Minibinder variants against a Bathyarchaeota luciferase-like domain-containing protein

The binder covered a broad surface of loops and helices on a luciferase-like domain-containing protein from unclassified Candidatus Bathyarchaeota, where aromatic side chains lay among arginines and lysines. All structures were computed, and their effects on binding were predicted rather than measured.

Target sequence: MSVLKFGVMISNSYAFMDMWKAVQAACRADELGYDSIFFSDHYMTPYSTAWYETYEVMPFLGFLAAKTSKIRLGTCVTPIPFRPPGILAKIVSTIDNLSNGRLILGVGAGWVQGEFEAYSQWGDPRTRVRKMLEGLKLMIRLWTEDIVDFEGEFYRAKGAVLKPKPVQKPYPPLWFGTTGDFMLRMTAKYGDGWIPWVRVTPEQYRICAEKIKGHAKEFRREGKITFASVIGQMTVEGLKPVLDDVPTVTRWAERVENYIEAGCEYPILWFHPKRYIELMERFSEEVIPSFQ

Starting binder, 87 residues: SESNKFFLNHLIYLLEVFKDLSEDRVKSGELTEEEFEENAKRAIKQLAYMWDLNVTGTFDDMSDFDSEDNKDGGLTSKEFEKKLDKL

Modelled complex:
Amino acid sequence: MSVLKFGVMISNSYAFMDMWKAVQAACRADELGYDSIFFSDHYMTPYSTAWYETYEVMPFLGFLAAKTSKIRLGTCVTPIPFRPPGILAKIVSTIDNLSNGRLILGVGAGWVQGEFEAYSQWGDPRTRVRKMLEGLKLMIRLWTEDIVDFEGEFYRAKGAVLKPKPVQKPYPPLWFGTTGDFMLRMTAKYGDGWIPWVRVTPEQYRICAEKIKGHAKEFRREGKITFASVIGQMTVEGLKPVLDDVPTVTRWAERVENYIEAGCEYPILWFHPKRYIELMERFSEEVIPSFQ
Amino acid sequence: SESNKFFLNHLIYLLEVFKDLSEDRVKSGELTEEEFEENAKRAIKQLAYMWDLNVTGTFDDMSDFDSEDNKDGGLTSKEFEKKLDKL
């Protein structure tokens, strides 16, 4: 029986943040013994460009590294094509060193056209996947090799030296946050974990997880893949929305159990944006012990 | 499908979050009523966009990597994987 781990997720894109409330939440989750806390990586809110502040997550994780001691810190997820991958690799190594090896890098290709057009370059889905994977290859080489020359379709490096290397070896865990068939294969090939977003039902989770495991066997992969899942507030009535914003402990426990039965080893709880500190405390006190 | 019903419930939840947060900002004076109404229109458009992404499978990031929609005659997933191995 594998030991379950629990994390929390705070959406930087619509949970209005006094940034200090998010710091408070990270410190509290650390005190409560959560295994991890994750933040979204957006430059603009994906739901409305007019109604949320969003913060650059990377400096924020660097700050949290100093404010926390045991909890893992991560993104859920970083679109690799957002930043030049060499710059991102340096940022990641810096955070990993500042946190003494607590960073988890959630990775994806990106899906919000508006923020890409505003801050970067938007491409079709296939191009974004190619950029993501090529960028990751460059980053991995920068983390593991003394001097890197790299000539890809999108990215180049000439005599690149990245120091310090990450504390975590061979590099920080890369958790894939995608569900497409090719990307499930790439999760098995290059990923250290899988962290699908809230649209994945328990049955879809089971099917996708089995595909990843099948690919991992095909590759004769020796490393473990962490099966995580972002678990949001959901209705139990199916066809009717639950308009009550005071979730019960029982509903959370049932939701988590459904994902565990589907193969999830690492629930990542995405609580209501106005109540996440309260709900994080309640879940830790009332639900997590029943899984120990 | 059950997947579509599941996602629709998530979109309804997001709309309730939007409404709750926006009402707070109107009460605090951070938003005017006119700005709230414009933001509501944008939120509805964004939800329709997210639904379209779900229906087309685009959220899954390249579920159709080898599809005929690759107008540039680019690499298949197998060809790209081999190229990636060499990098």
């Amino acid at each position: 029986m594998s030991v379950l781990k629990f994390g929390v997720m705070i959406s930087n894109s619509y949970a209005f943040m006094d940034m200090w409330k998010a710091v408070q939440a990270a410190c509290r989750a650390d005190e409560l013994g959560y295994d991890s806390i994750f933040f979204s990586d957006h430059y603009m809110t994906p739901y409305s460009t007019a109604w949320y502040e969003t913060y650059e997550v990377m400096p924020f994780l660097g700050f949290l590294a100093a404010k926390t001691s045991k909890i893992r810190l991560g993104t859920c997820v970083t679109p690799i094509p957002f930043r030049p991958p060499g710059i991102l690799a340096k940022i990641v190594s810096t955070i990993d060193n500042l946190s003494n090896g607590r960073l988890i890098l959630g990775v994806g290709a990106g899906w919000v056209q508006g923020e890409f057009e505003a801050y970067s370059q938007w491409g079709d889905p296939r191009t974004r996947v190619r950029k993501m994977l090529e960028g990751l290859k460059l980053m991995i080489r920068l983390w593991t090799e003394d001097i890197v020359d790299f000539e890809g379709e999108f990215y180049r490096a000439k005599g690149a030296v990245l120091k310090p290397k990450p504390v975590q070896k061979p590099y920080p865990p890369l958790w894939f946050g995608t569900t497409g068939d090719f990307m499930l294969r790439m999760t098995a090939k290059y990923g250290d974990g899988w962290i699908p977003w809230v649209r994945v039902t328990p049955e879809q989770y089971r099917i996708c997880a089995e595909k990843i495991k099948g690919h991992a066997k095909e590759f004769r992969r020796e490393g473990k893949i962490t099966f995580a899942s972002v678990i949001g507030q959901m209705t139990v009535e199916g066809l009717k929305p639950v308009l009550d914003d005071v979730p019960t402990v029982t509903r959370w426990a049932e939701r988590v159990e459904n994902y565990i039965e589907a193969g999830c080893e690492y629930p990542i709880l995405w609580f209501h944006p106005k109540r996440y500190i309260e709900l994080m405390e309640r879940f830790s006190e009332e639900v997590i012990p029943s899984f120990q | 499908s059950e997947s579509n019903k599941f996602f629709l419930n998530h979109l309804i939840y997001l709309l309730e979050v939007f409404k709750d947060l926006s009402e707070d900002r109107v009460k605090s004076g951070e938003l005017t009523e006119e700005e709230f109404e414009e933001n509501a229109k944008r939120a509805i458009k964004q939800l329709a966009y997210m639904w379209d992404l779900n229906v087309t499978g685009t959220f899954d990031d390249m579920s159709d990597f080898d599809s005929e929609d690759n107008k540039d005659g680019g690499l298949t997933s197998k060809e790209f994987e081999k190229k990636l191995d060499k990098l």

The binder had three helices, with a long loop between the second and third. Each mutant was compared with the parent sequence, meaning the best design up to that point.

1. With Ile12→Phe and Asp61→Tyr, predicted affinity for the target was maintained. In the first helix, Phe12 rested on target Leu239, whereas isoleucine had met Pro241. In the loop, Tyr61 kept the contact with target Thr178 and added Ala109. The larger aromatic side chains apparently fitted without a net benefit, and neither was kept.

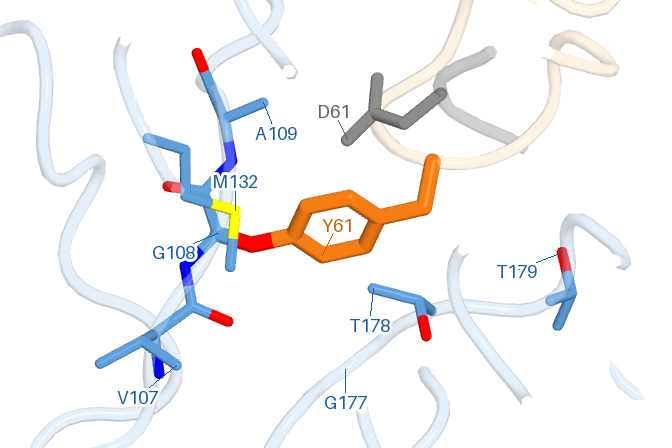
Asp61→Tyr near target Ala109 and Thr178, with the old side chain gray, the new one orange and target residues blue. In every panel, a dashed line is a polar contact in that particular model; only those that persist from model to model count as bonds in the text.

2. For Arg42→His with Phe80→Val, the computed verdict was a gain. In the second helix, Arg42 had only grazed target residues 47–50, and histidine grazed Tyr47 alone. In the third helix, Val80 retained target Arg130 and Phe182 but gave up Leu133. Binder Ala43 and Leu47 newly engaged target Tyr47, so the second helix may have settled better, though neither mutation was isolated. Both were carried forward.

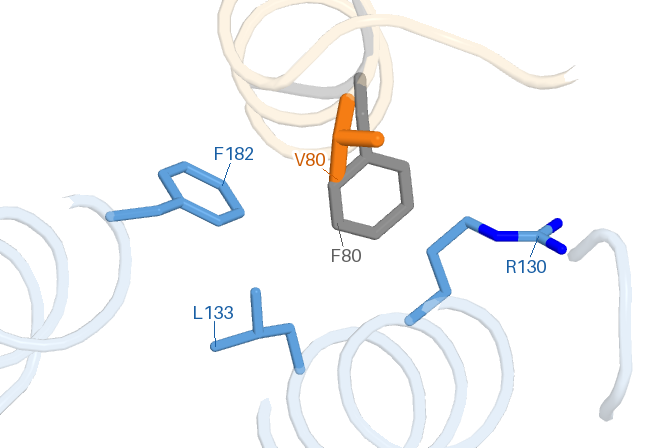
Phe80→Val beside target Arg130, Leu133 and Phe182.

3. Leu53→Met with Phe65→Pro left the predicted binding call essentially unchanged. Met53, in the second helix, lost leucine's contact with target Trp111. In the loop, Pro65 kept a backbone hydrogen bond to target Arg126 but lacked the ring's packing against Arg126, Val129 and Phe182. New contacts from binder Val17 and His42 may have compensated. The parent sequence stayed.

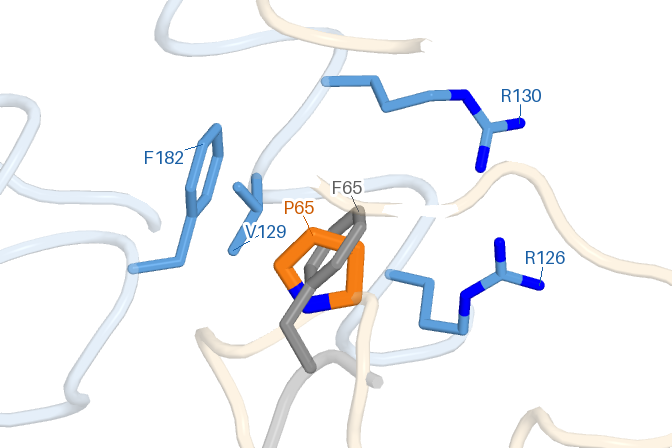
Phe65→Pro near target Arg126, Val129 and Phe182.

4. With Asn54→His and Ser63→Ile, modelled binding improved over the parent sequence. In the second helix, His54 lay against target Arg199, to which asparagine had hydrogen-bonded. Loop residue Ser63 had only skimmed target Gly180 and Asp181, while isoleucine nestled against Pro125, Arg126 and Val129. Covering this largely nonpolar patch plausibly helped, although the gain belonged to the pair. Both were kept.

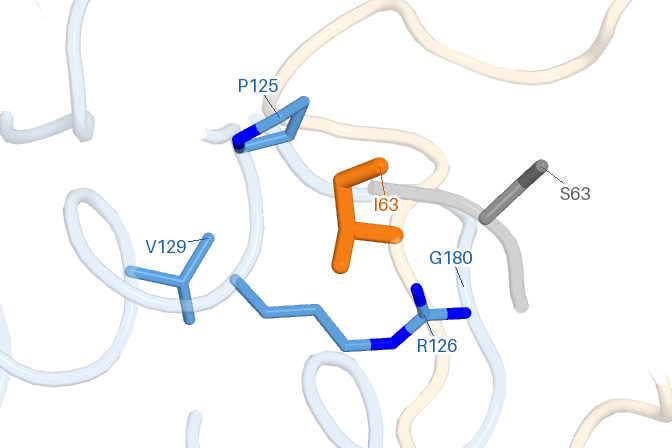
Ser63→Ile among target Pro125, Arg126, Val129 and Gly180.

5. Between the parent sequence and the mutant carrying Arg25→Lys and Asp60→Pro, neither was predicted to bind better. In the first helix, Lys25 touched target Trp51 in place of arginine's Tyr52 contact and Glu53 salt bridge. Loop residue Pro60 lost aspartate's hydrogen bonds to the backbone of target Ala109 and Gly110, but stayed against both and reached Trp111. Added packing may have offset the polar losses. Neither mutation was adopted.

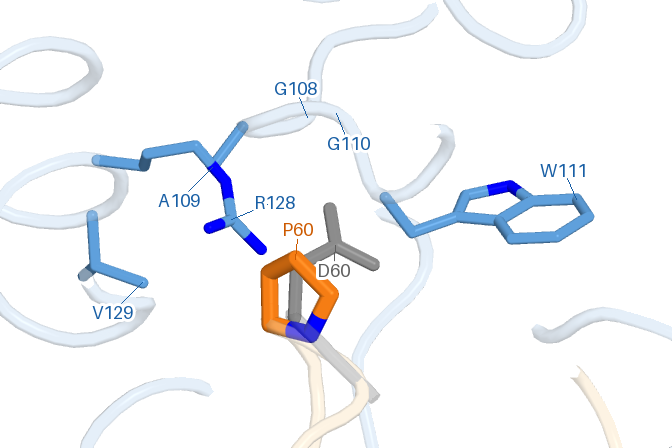
Asp60→Pro beside target Ala109, Gly110 and Trp111.

6. Binding was evaluated for Phe6→Asp with Asp60→Asn, which were predicted to hurt it. In the first helix, Phe6 had spanned target Arg199 through Pro202 and Met234, whereas aspartate reached only Thr201. Asn60 touched only target Ala109 and lost the hydrogen bonds to that loop. Reduced nonpolar cover, lost hydrogen bonding or both could have been responsible, and the pair was dropped.

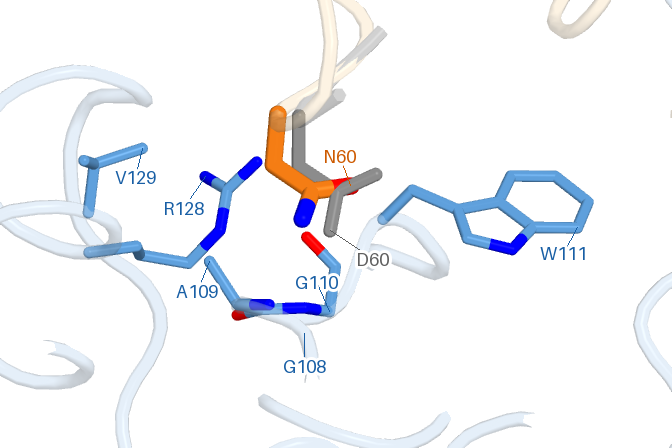
Asp60→Asn beside target Ala109, Gly110 and Trp111.

7. With His10→Phe and Leu75→Pro, predicted affinity improved. In the first helix, Phe10 kept histidine's contacts with target Val198 and Trp270 while giving up a hydrogen bond to the Gln233 backbone. Loop residue Pro75 met target Arg130, as leucine had. A nonpolar ring may have suited the valine and tryptophan better, and proline may have stiffened the loop. Both entered the parent sequence.

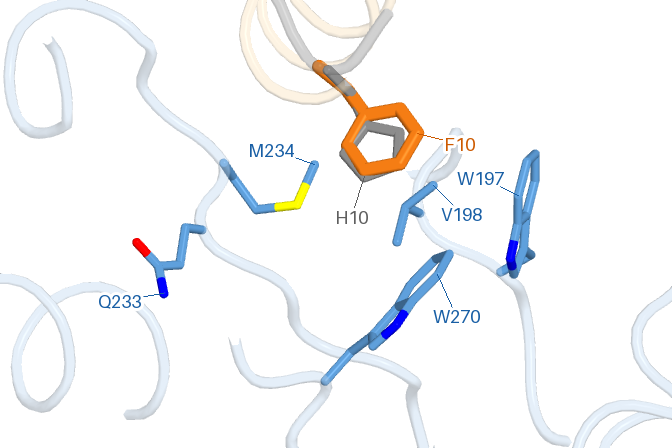
His10→Phe among target Val198, Gln233 and Trp270.

8. For Asp64→Met with Val80→Leu, the computed verdict was a loss. Loop residue Asp64 had hydrogen-bonded to the backbone of target Asp181, Phe182 and Met183, at the start of a helix, where exposed amide groups suit a carboxylate. Methionine made none of these bonds and only brushed target Arg126. Leu80 kept valine's partners, target Arg130 and Phe182, making position 64 the likelier cause. Neither was kept.

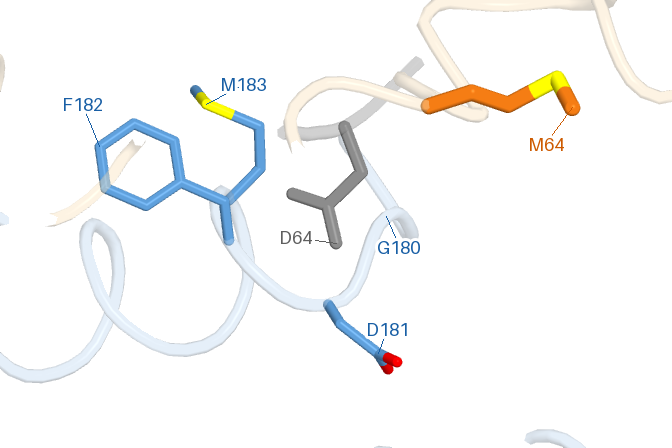
Asp64→Met near target Gly180, Asp181, Phe182 and Met183.

9. For Phe7→Tyr with Asp60→Pro, the predicted call was weaker binding than the parent sequence. Tyr7, in the first helix, leaned on target Arg199 just as phenylalanine had. Pro60 kept target Ala109 and Trp111 but lost both the contact and the hydrogen bond with Gly110. Because the same proline was tolerated in mutant 5, the tyrosine or the changed parent sequence may have mattered. The pair was set aside.

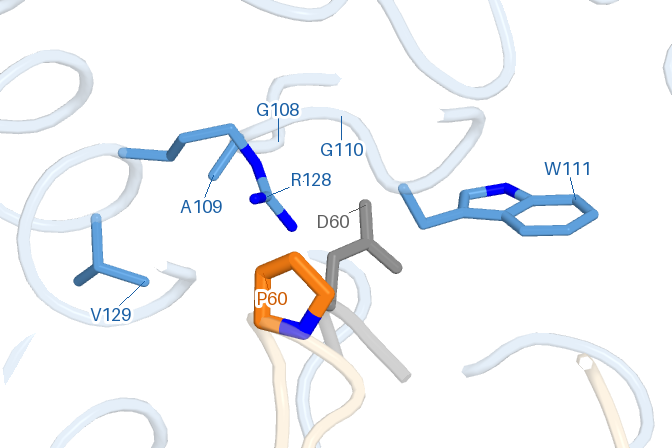
Asp60→Pro near target Ala109, Gly110 and Trp111.

10. With Ile63→Pro and Asp64→Tyr, modelled binding deteriorated sharply. Proline made no lasting contact where isoleucine had covered target Pro125, Arg126 and Val129. Tyr64 merely skimmed target Arg126, without aspartate's hydrogen bonds to the Asp181–Met183 backbone. Removing neighboring nonpolar and polar anchors together probably accounted for the large drop, and the parent sequence stood.

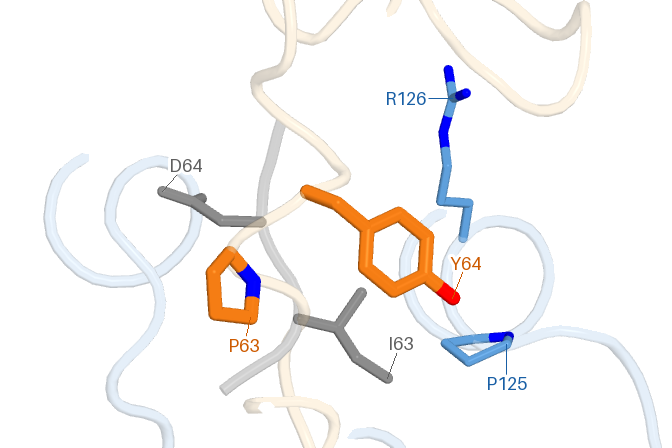
Ile63→Pro and Asp64→Tyr near target Pro125 and Arg126, with the old binder superimposed on the new pose.

11. Between the parent sequence and the mutant carrying Arg25→Met and Leu84→Ile, the better predicted binder was the parent. Met25 lay against target Phe16 and Tyr52, where arginine had scarcely reached Tyr52. In the third helix, Ile84 kept target Leu133 and a backbone hydrogen bond to Lys137, adding packing with Glu134, Lys137 and Tyr190. These added contacts did not explain the decline, though some packing was lost elsewhere. Neither mutation was retained.

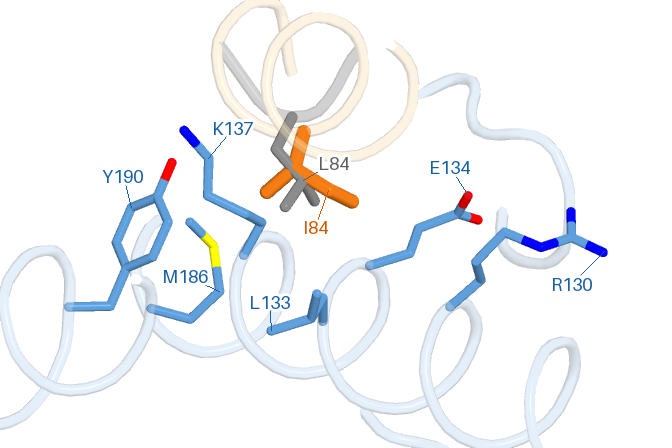
Leu84→Ile among target Leu133, Glu134, Lys137 and Tyr190.

12. Binding was evaluated for Asp69→His with Leu87→Arg, which were predicted to impair it. Loop position 69 had no persistent partner before or after. At the binder's end, Arg87 kept target Phe150 and replaced packing against Glu134 with a salt bridge, but lost the backbone hydrogen bond to Arg141. A charge pair at the edge may have been poor compensation. Both mutations were dropped.

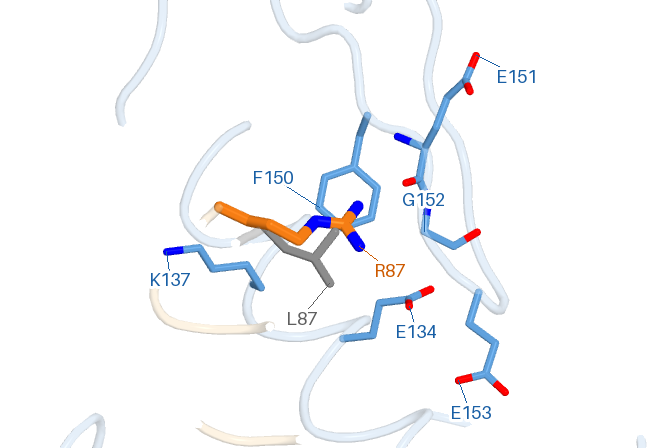
Leu87→Arg near target Glu134 and Phe150.

13. With Ile12→Lys and Tyr49→Glu, predicted affinity worsened. Neither residue at position 12 held a stable contact in this comparison. In the second helix, Tyr49 had rested against target Tyr47 and Trp111 and hydrogen-bonded to the backbone of Trp111 and Gln113. Glutamate did none of this, suggesting that the site suited a ring with a polar tip. The parent sequence was retained.

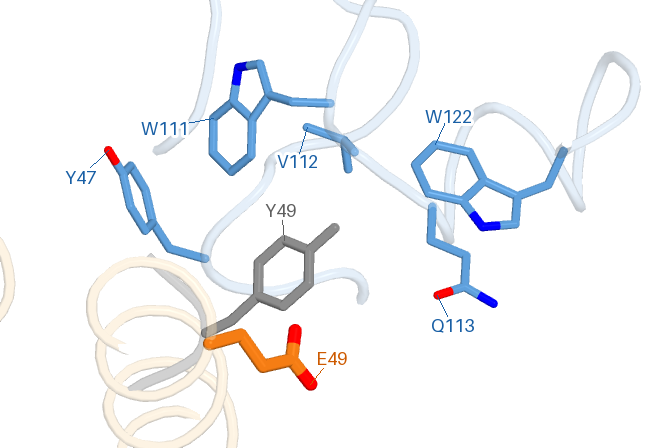
Tyr49→Glu near target Tyr47, Trp111 and Gln113.

14. For Asp20→Pro with Asp24→Met, the computed verdict was a large loss. In the first helix, Asp20 had lightly touched target His272 and Lys274, and Asp24 had formed a salt bridge with Lys274. Neither replacement held a contact. The binder shifted, and its Phe6 left target Arg199, Val200 and Thr201. Proline may have distorted the helix, compounding the missing charge pair. Neither mutation was kept.

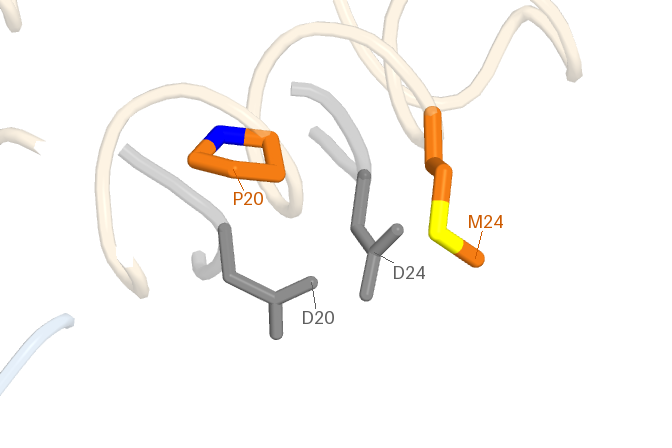
Asp20→Pro and Asp24→Met, with the old binder superimposed on the new pose and no target residue near enough to draw.

15. For Gln46→Met with Asp60→Pro, the predicted call was weakened binding. In the second helix, Met46 preserved packing with target Tyr14, Pro46 and Tyr47 but lost glutamine's hydrogen bond to Tyr14. Pro60 likewise stayed against target Ala109, Gly110 and Trp111 without the hydrogen bond to Gly110. The polar losses may have added up, although mutant 5 argued against blaming proline alone. The pair was not carried forward.

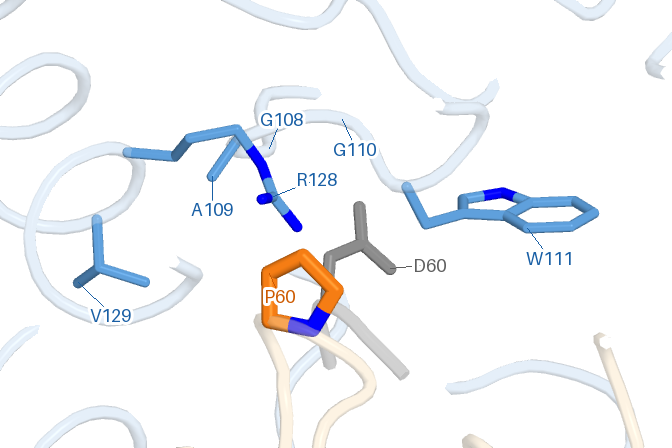
Asp60→Pro alongside target Ala109, Gly110 and Trp111.

The best design overall was mutant 7, which carried His10→Phe, Arg42→His, Asn54→His, Ser63→Ile, Leu75→Pro and Phe80→Val. Its predicted binding was far better than that of the starting binder, and its interface was modelled with confidence.

Final sequence: SESNKFFLNFLIYLLEVFKDLSEDRVKSGELTEEEFEENAKHAIKQLAYMWDLHVTGTFDDMIDFDSEDNKDGGPTSKEVEKKLDKL

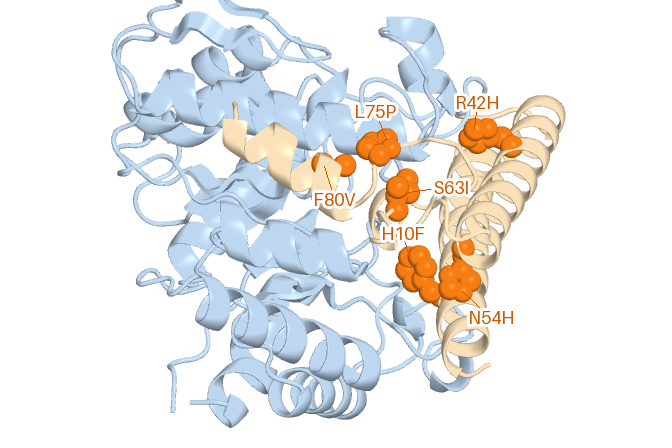
The final complex, with the target pale blue, the binder pale orange and side chains that differ from the start shown as orange spheres.

Along the binder's first two helices, the predictions favored aromatic side chains: Phe6 over target Arg199–Pro202, Phe10 against target Val198 and Trp270, and Tyr49 against target Tyr47 and Trp111. They also favored polar partners, with binder Asp24 facing target Lys274 and binder Gln46 bonding to target Tyr14. In the loop, the preferred pairing was a branched hydrophobe at position 63, covering target Pro125 and Val129, and aspartate at 64, capping the target helix that began at Asp181. Toward the binder's end, the best design placed nonpolar Val80, Leu84 and Leu87 against target Phe182, Leu133 and Phe150, respectively.

Mutations came in pairs, so these preferences remained inferences. The changes most clearly to avoid were replacing binder Ile63 and Asp64 together, and putting proline in the first helix while removing Asp24. Replacing binder Asp60 never accompanied a gain, and neither extra packing nor a new salt bridge guaranteed one. The predictions favored nonpolar cover that left the binder's acidic anchors in place.